User: The target is an HTH deoR-type domain-containing protein from Dactylosporangium.

Target sequence: MATSLLPSVRHQRILELLAQREFVTITDIREATGASLATTQRDLASLARSGALTRLHGGATRPPAPRGETRLLAACLARGRHALDRHDITAVEDALHQALAACERLRRTSARR

Starting binder: SEEEEAAFFEAAEEEDEEAALIAINKFRRALKESGNLEEAWELLLEAFEQGISEDWFILFLRIFADALREIRKKKKKEDD

Co-folded model of the target and the binder:
Amino acid sequence: MATSLLPSVRHQRILELLAQREFVTITDIREATGASLATTQRDLASLARSGALTRLHGGATRPPAPRGETRLLAACLARGRHALDRHDITAVEDALHQALAACERLRRTSARR
Amino acid sequence: SEEEEAAFFEAAEEEDEEAALIAINKFRRALKESGNLEEAWELLLEAFEQGISEDWFILFLRIFADALREIRKKKKKEDD
């Protein structure tokens, strides 16, 4: 007698759990969504495919670091590629400088130091 | 074992440095010898996706930006 939630609602609840915890178990997810094991596995596969989480044995974790700086770096590279396709050298150079700034911020927050 | 992992990380770090040197030299050739900006961009993306260190990636970015600045300087001079 389970009341099924829509996929979008289940996905939002899974992501809300990950906002509170670094790792959530399949049991945690099933309790939060009311979904079957099979449905939960499909939800995790779908969310992992979209990059919203990383599947691990027995559950899920937040995707490896797109921190703000990493996301900004990726955006800068995407803009630079688009500018290169348009042959806009000035925009390519601007994108590289913005990417450089983002990468330098990422280095400051990296555990490598 | 933690000792085994530490030794592995040391070897991987040296291998990463050698791989980074090979990658940066290939990148310099694409910019300098062929002037193929698309190839240079693809090499930049490969380095990013392969997880090259931030220090090395910053070097890629600086080299690329400098090359573009030189292209712009030459074009401005010709337009004068």

All structures and binding effects here come from computation rather than measurement.

Is this binder improved by W41Y?

Model: It appears so: predicted binding improves, and this variant becomes the working design. In the binder's second helix, W41 lies against target L77, G80, R81, L84, V92 and L96. Tyrosine keeps most of that packing and adds hydrogen bonds to the backbone of target L77 and R81, which may explain the gain. The binder also shifts, bringing its F48 against target A74 and loosening its A65 from target L96.

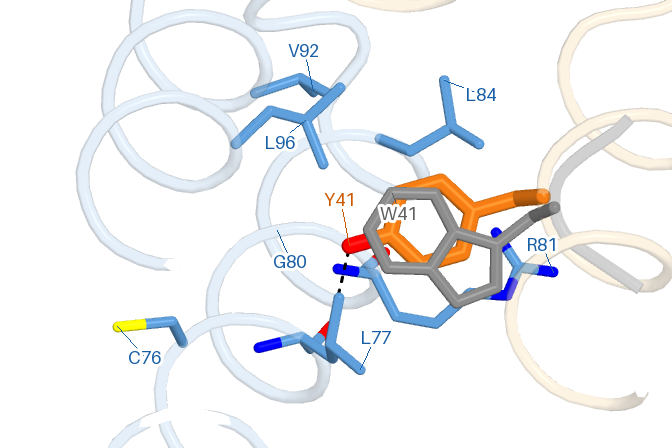
W41Y near target L77, R81 and L84, with the old binder laid onto the new pose, the old side chain gray, the new one orange and target residues blue. Dashes in these pictures mark polar contacts in a single prediction; only those that persist from model to model count as bonds in the text.

User: Is the I58V variant a stronger binder than the working design?

Model: No, it is predicted to be weaker. Binder I58, in the third helix, touches target L100, C103, E104 and R107. Valine, a carbon smaller, reaches only L100 and C103, and binder E54 also loses target C103. Isoleucine's extra bulk seems to help fill this site.

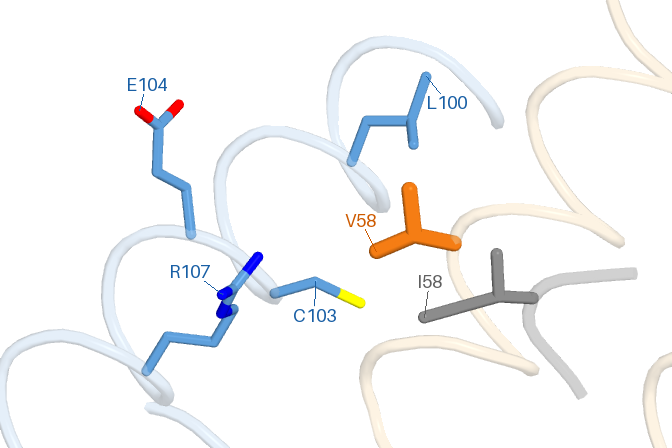
I58V beside target L100, C103, E104 and R107.

User: Does the F57D variant represent an improvement in binding to the target?

Model: No, a predicted regression. The ring of binder F57, in the third helix, rests against target L73, L77 and C103. Aspartate only grazes C103, and its charge probably suits this hydrophobic patch poorly. The pose moves, separating binder F48 from target A74 and binder E54 from target C103.

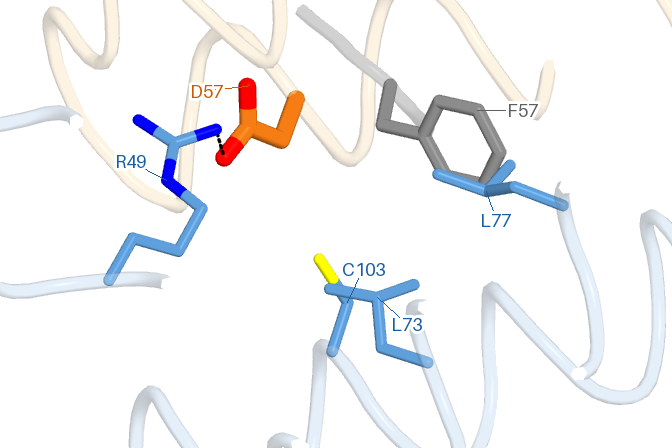
F57D with target L73, L77 and C103.

User: Is the binder improved by F9L?

Model: It appears not; predicted binding is about the same. Neither phenylalanine nor leucine makes a lasting target contact from this spot in the binder's first helix.

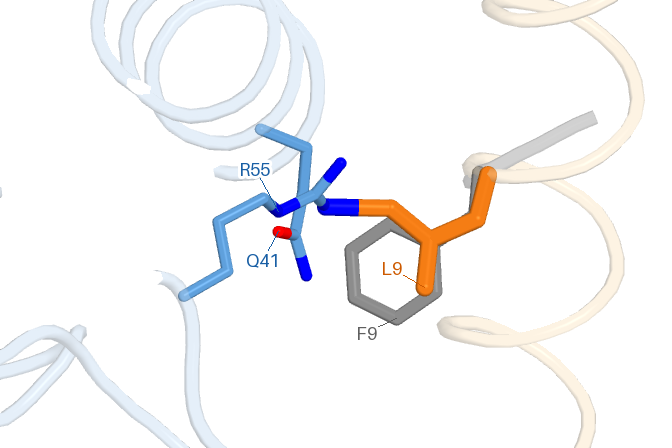
F9L with target Q41 and R55.

User: Is the F64Y/R72V variant a stronger binder than the working design?

Model: No, it is modelled as equivalent. Both edits lie in the binder's third helix. Tyrosine keeps an aromatic ring against target L96. Valine gives up arginine's salt bridge to target E93 and merely brushes target I89, and the pose shifts. That bridge may be dispensable, though the paired edits could mask each other's effects.

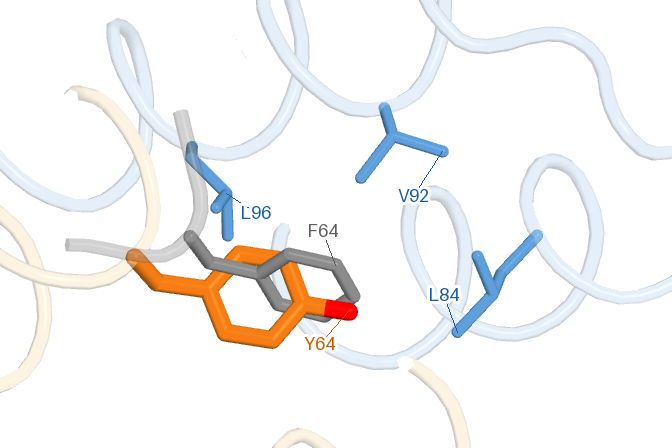
F64Y near target L84, V92 and L96.

User: Does R72K represent an improvement in binding?

Model: No; computed binding is neither better nor worse. Lysine preserves the positive charge and the salt bridge to target E93. It also leans against target I89, without evident benefit.

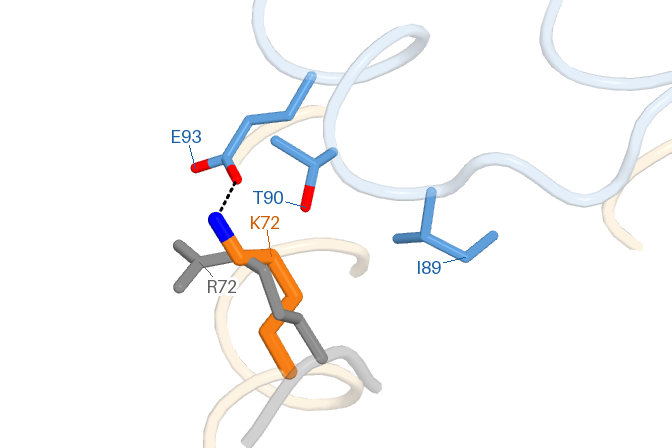
R72K beside target I89, T90 and E93.

User: Is the binder improved by R69K?

Model: It appears not; the prediction hardly changes. Binder R69, in the third helix, forms a salt bridge with target E93, which lysine only skims. Binder R72 pairs with the same glutamate, perhaps making the loss tolerable.

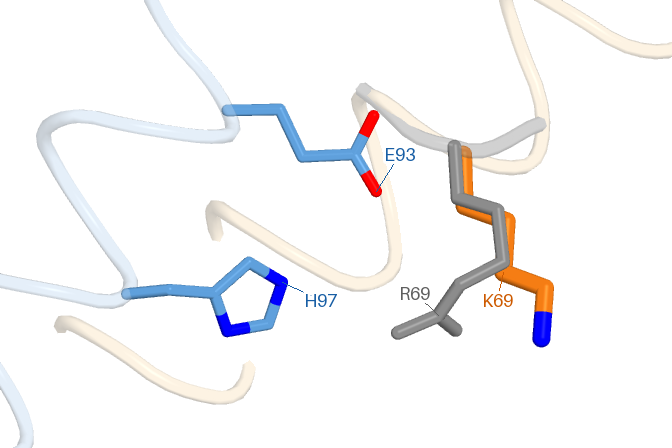
R69K near target E93 and H97.

User: Does the I52Q variant bind more strongly than the working design?

Model: No, it is expected to bind more weakly. Binder I52 sits in a loop and only grazes target R49, while glutamine has no persistent target contact. The pose shifts and binder E54 loses target C103. The direct contacts explain little; a polar side chain may alter how the loop positions the third helix.

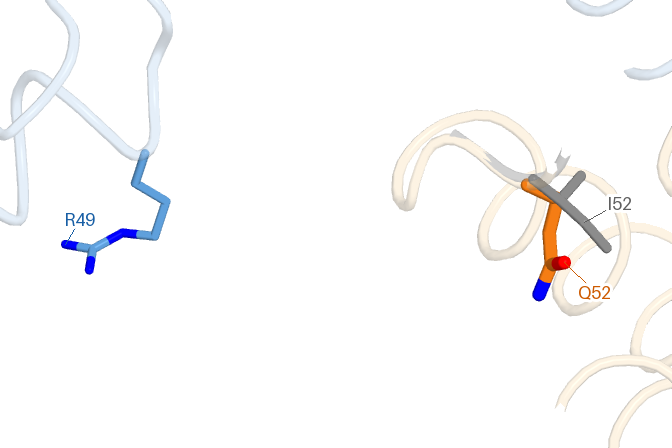
I52Q with target R49.

User: Does the E2M variant represent an improvement in binding?

Model: No; predicted binding holds level. This position in the binder's first helix has no stable contact with the target as either charged glutamate or nonpolar methionine, although the pose moves.

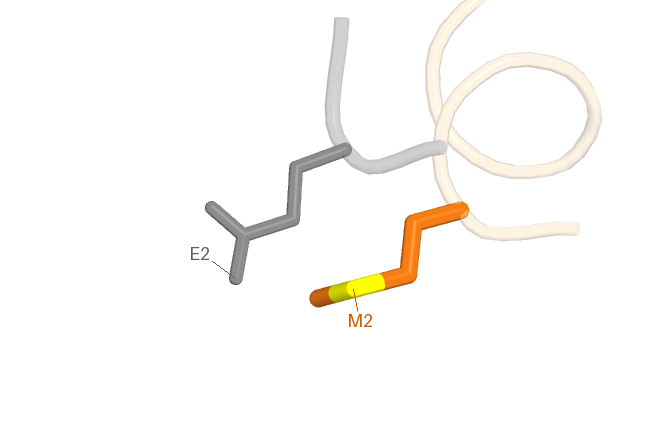
E2M with the old binder laid onto the new pose and no target residue close enough to draw.

User: Is the binder improved by Y41D/Q50R?

Model: It appears not; predicted binding worsens sharply, and the variant cannot be placed reliably on the target. Both edits are in the second helix. Binder Q50 has no regular target contact, whereas Y41 supplies backbone hydrogen bonds and packing around target R81. Trading that ring for a short, charged side chain is the likelier cause, but neither edit is tested alone.

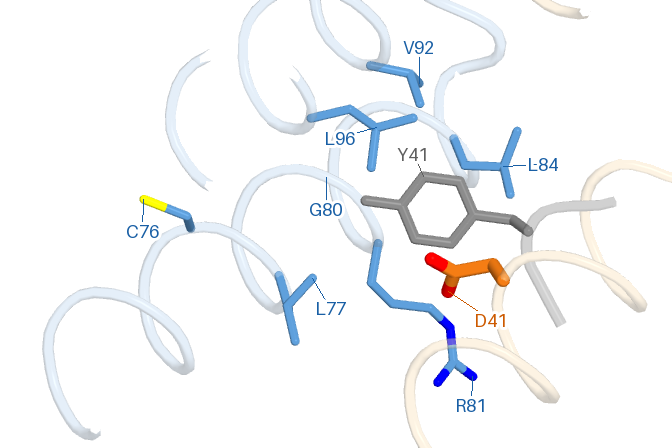
Y41D with target L77, G80, R81, L84 and L96.

User: Is the F8G/L68R variant a stronger binder than the working design?

Model: No, it is predicted to be far weaker, with no dependable bound arrangement. Binder L68, in the third helix, nestles against target I89, V92 and E93, where a long, charged arginine may fit badly. Binder F8 only brushes target A38, but glycine could destabilize the first helix. Either edit, or both, could be responsible.

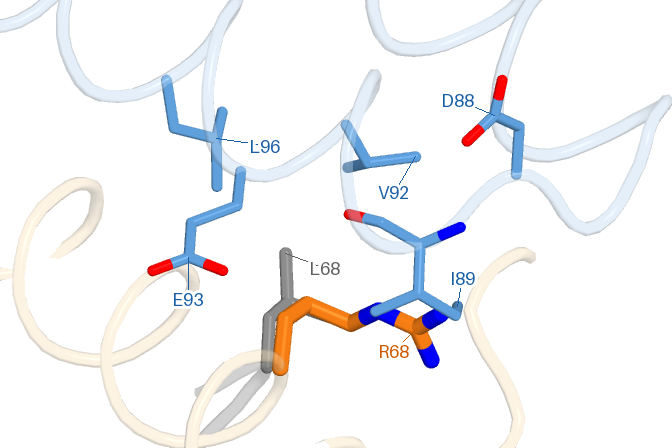
L68R near target I89, V92 and E93, with the variant laid onto the earlier design's pose.

User: Does F57W represent an improvement in binding?

Model: No, a large computed regression. Tryptophan retains target L73 and C103 but loses L77, and binder E54 comes away from target C103. Binder R62 no longer sits near the like charge of target R107, yet that does not rescue the variant. Since aspartate also does worse here, the site seems to favor phenylalanine's shape as well as its hydrophobicity.

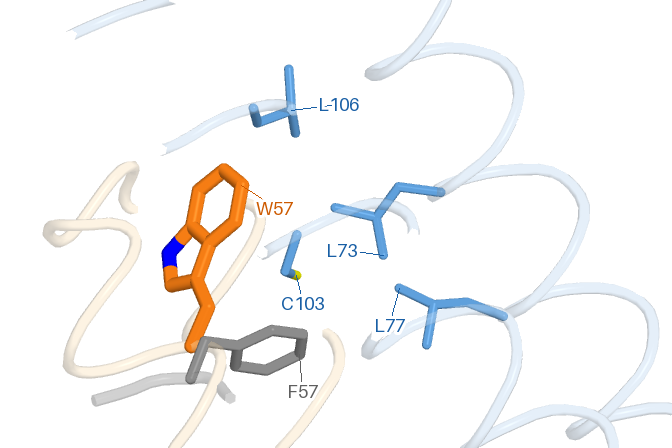
F57W among target L73, L77, C103 and L106.

User: Is the binder improved by E54H/A65I?

Model: It appears so: predicted binding strengthens, and both third-helix edits join W41Y in the working design. Histidine keeps glutamate's contacts with target C103, L106 and R107 while removing a negative charge. Binder A65 scarcely reaches target E93, L96 and H97, whereas isoleucine settles against L96, H97 and L100. Fuller hydrophobic packing is a plausible reason, but neither edit can be credited separately.

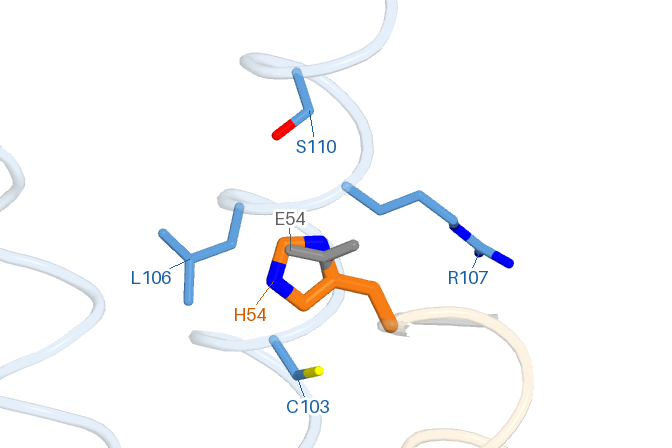
E54H beside target C103, L106, R107 and S110.

User: Does adding R72K to this working design give a stronger binder?

Model: No, an equivalent one in the prediction. As before, lysine maintains the salt bridge with target E93 and adds contact with target I89, so either positive side chain seems to serve.

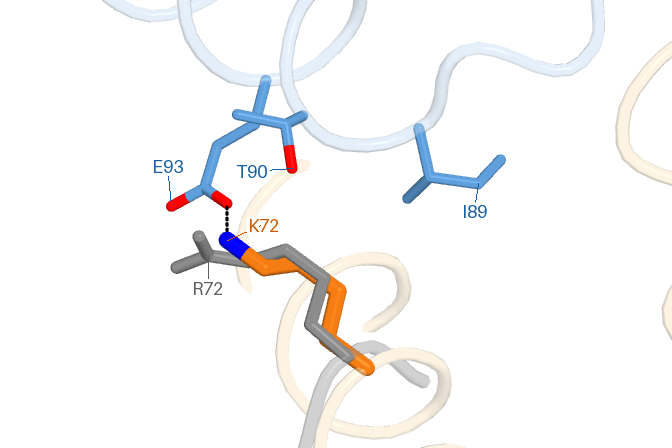
R72K with target I89, T90 and E93.

User: Does the L61F variant represent an improvement in binding?

Model: No, a large predicted regression. Binder L61, in the third helix, sits against target A99 and L100. Phenylalanine also reaches target L73, L77, L96 and C103, but binder F57 loses target L73 and L77, and binder R62 loses target L100. Meanwhile binder I65 gains target E93, and binder E38 approaches the like charge of target D85. The larger ring seems to win its contacts by displacing its neighbors.

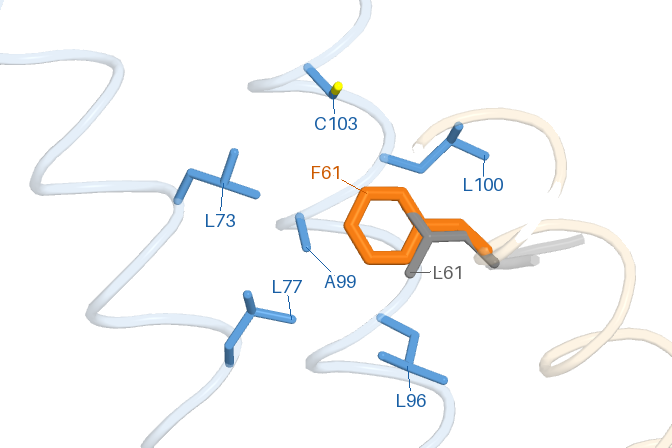
L61F among target L73, L77, L96, A99, L100 and C103.

User: Is the binder improved by E38K?

Model: It appears not; modelled binding stays about the same. In the binder's second helix, lysine rests against target L84, which glutamate only skims. The closer contact and reversed charge bring no clear advantage.

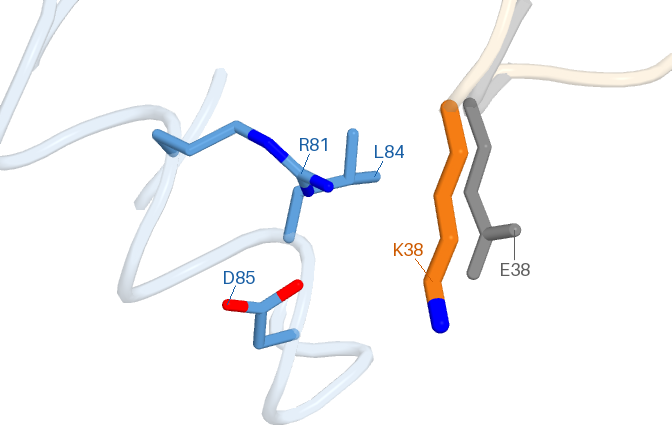
E38K near target R81, L84 and D85.

User: Which design is best overall, and what does this target want from a binder?

Model: The best is W41Y/E54H/A65I, predicted to bind far better than the starting design, with a confidently modelled interface.

Final sequence: SEEEEAAFFEAAEEEDEEAALIAINKFRRALKESGNLEEAYELLLEAFEQGISHDWFILFLRIFIDALREIRKKKKKEDD

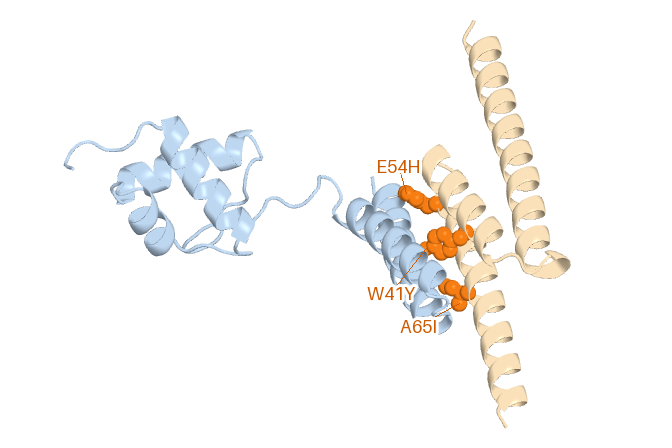
The whole final complex, with the target pale blue, the binder pale orange and side chains that differ from the start as orange spheres.

The predictions favor a binder whose second and third helices cover the target's hydrophobic helical surface, including L73, L77, L84, L96, L100 and C103. On the binder, they favor tyrosine at 41 for packing and backbone hydrogen bonds, phenylalanine at 57, isoleucine at 58, leucine at 61 and probably 68, and H54 together with I65. Binder L37, L45, F48 and F64 complete the nonpolar face.

Binder D55 and R62 form salt bridges with target R107 and E104 respectively, though their value is untested. Binder R69 and R72 both pair with target E93, and each tolerates lysine.

The predictions argue against shrinking binder I58, putting larger rings at 57 or 61, or swapping the loop's I52 for polar glutamine. They also disfavor charge in the hydrophobic face, as with aspartate at 57 and, less certainly, aspartate at 41 or arginine at 68.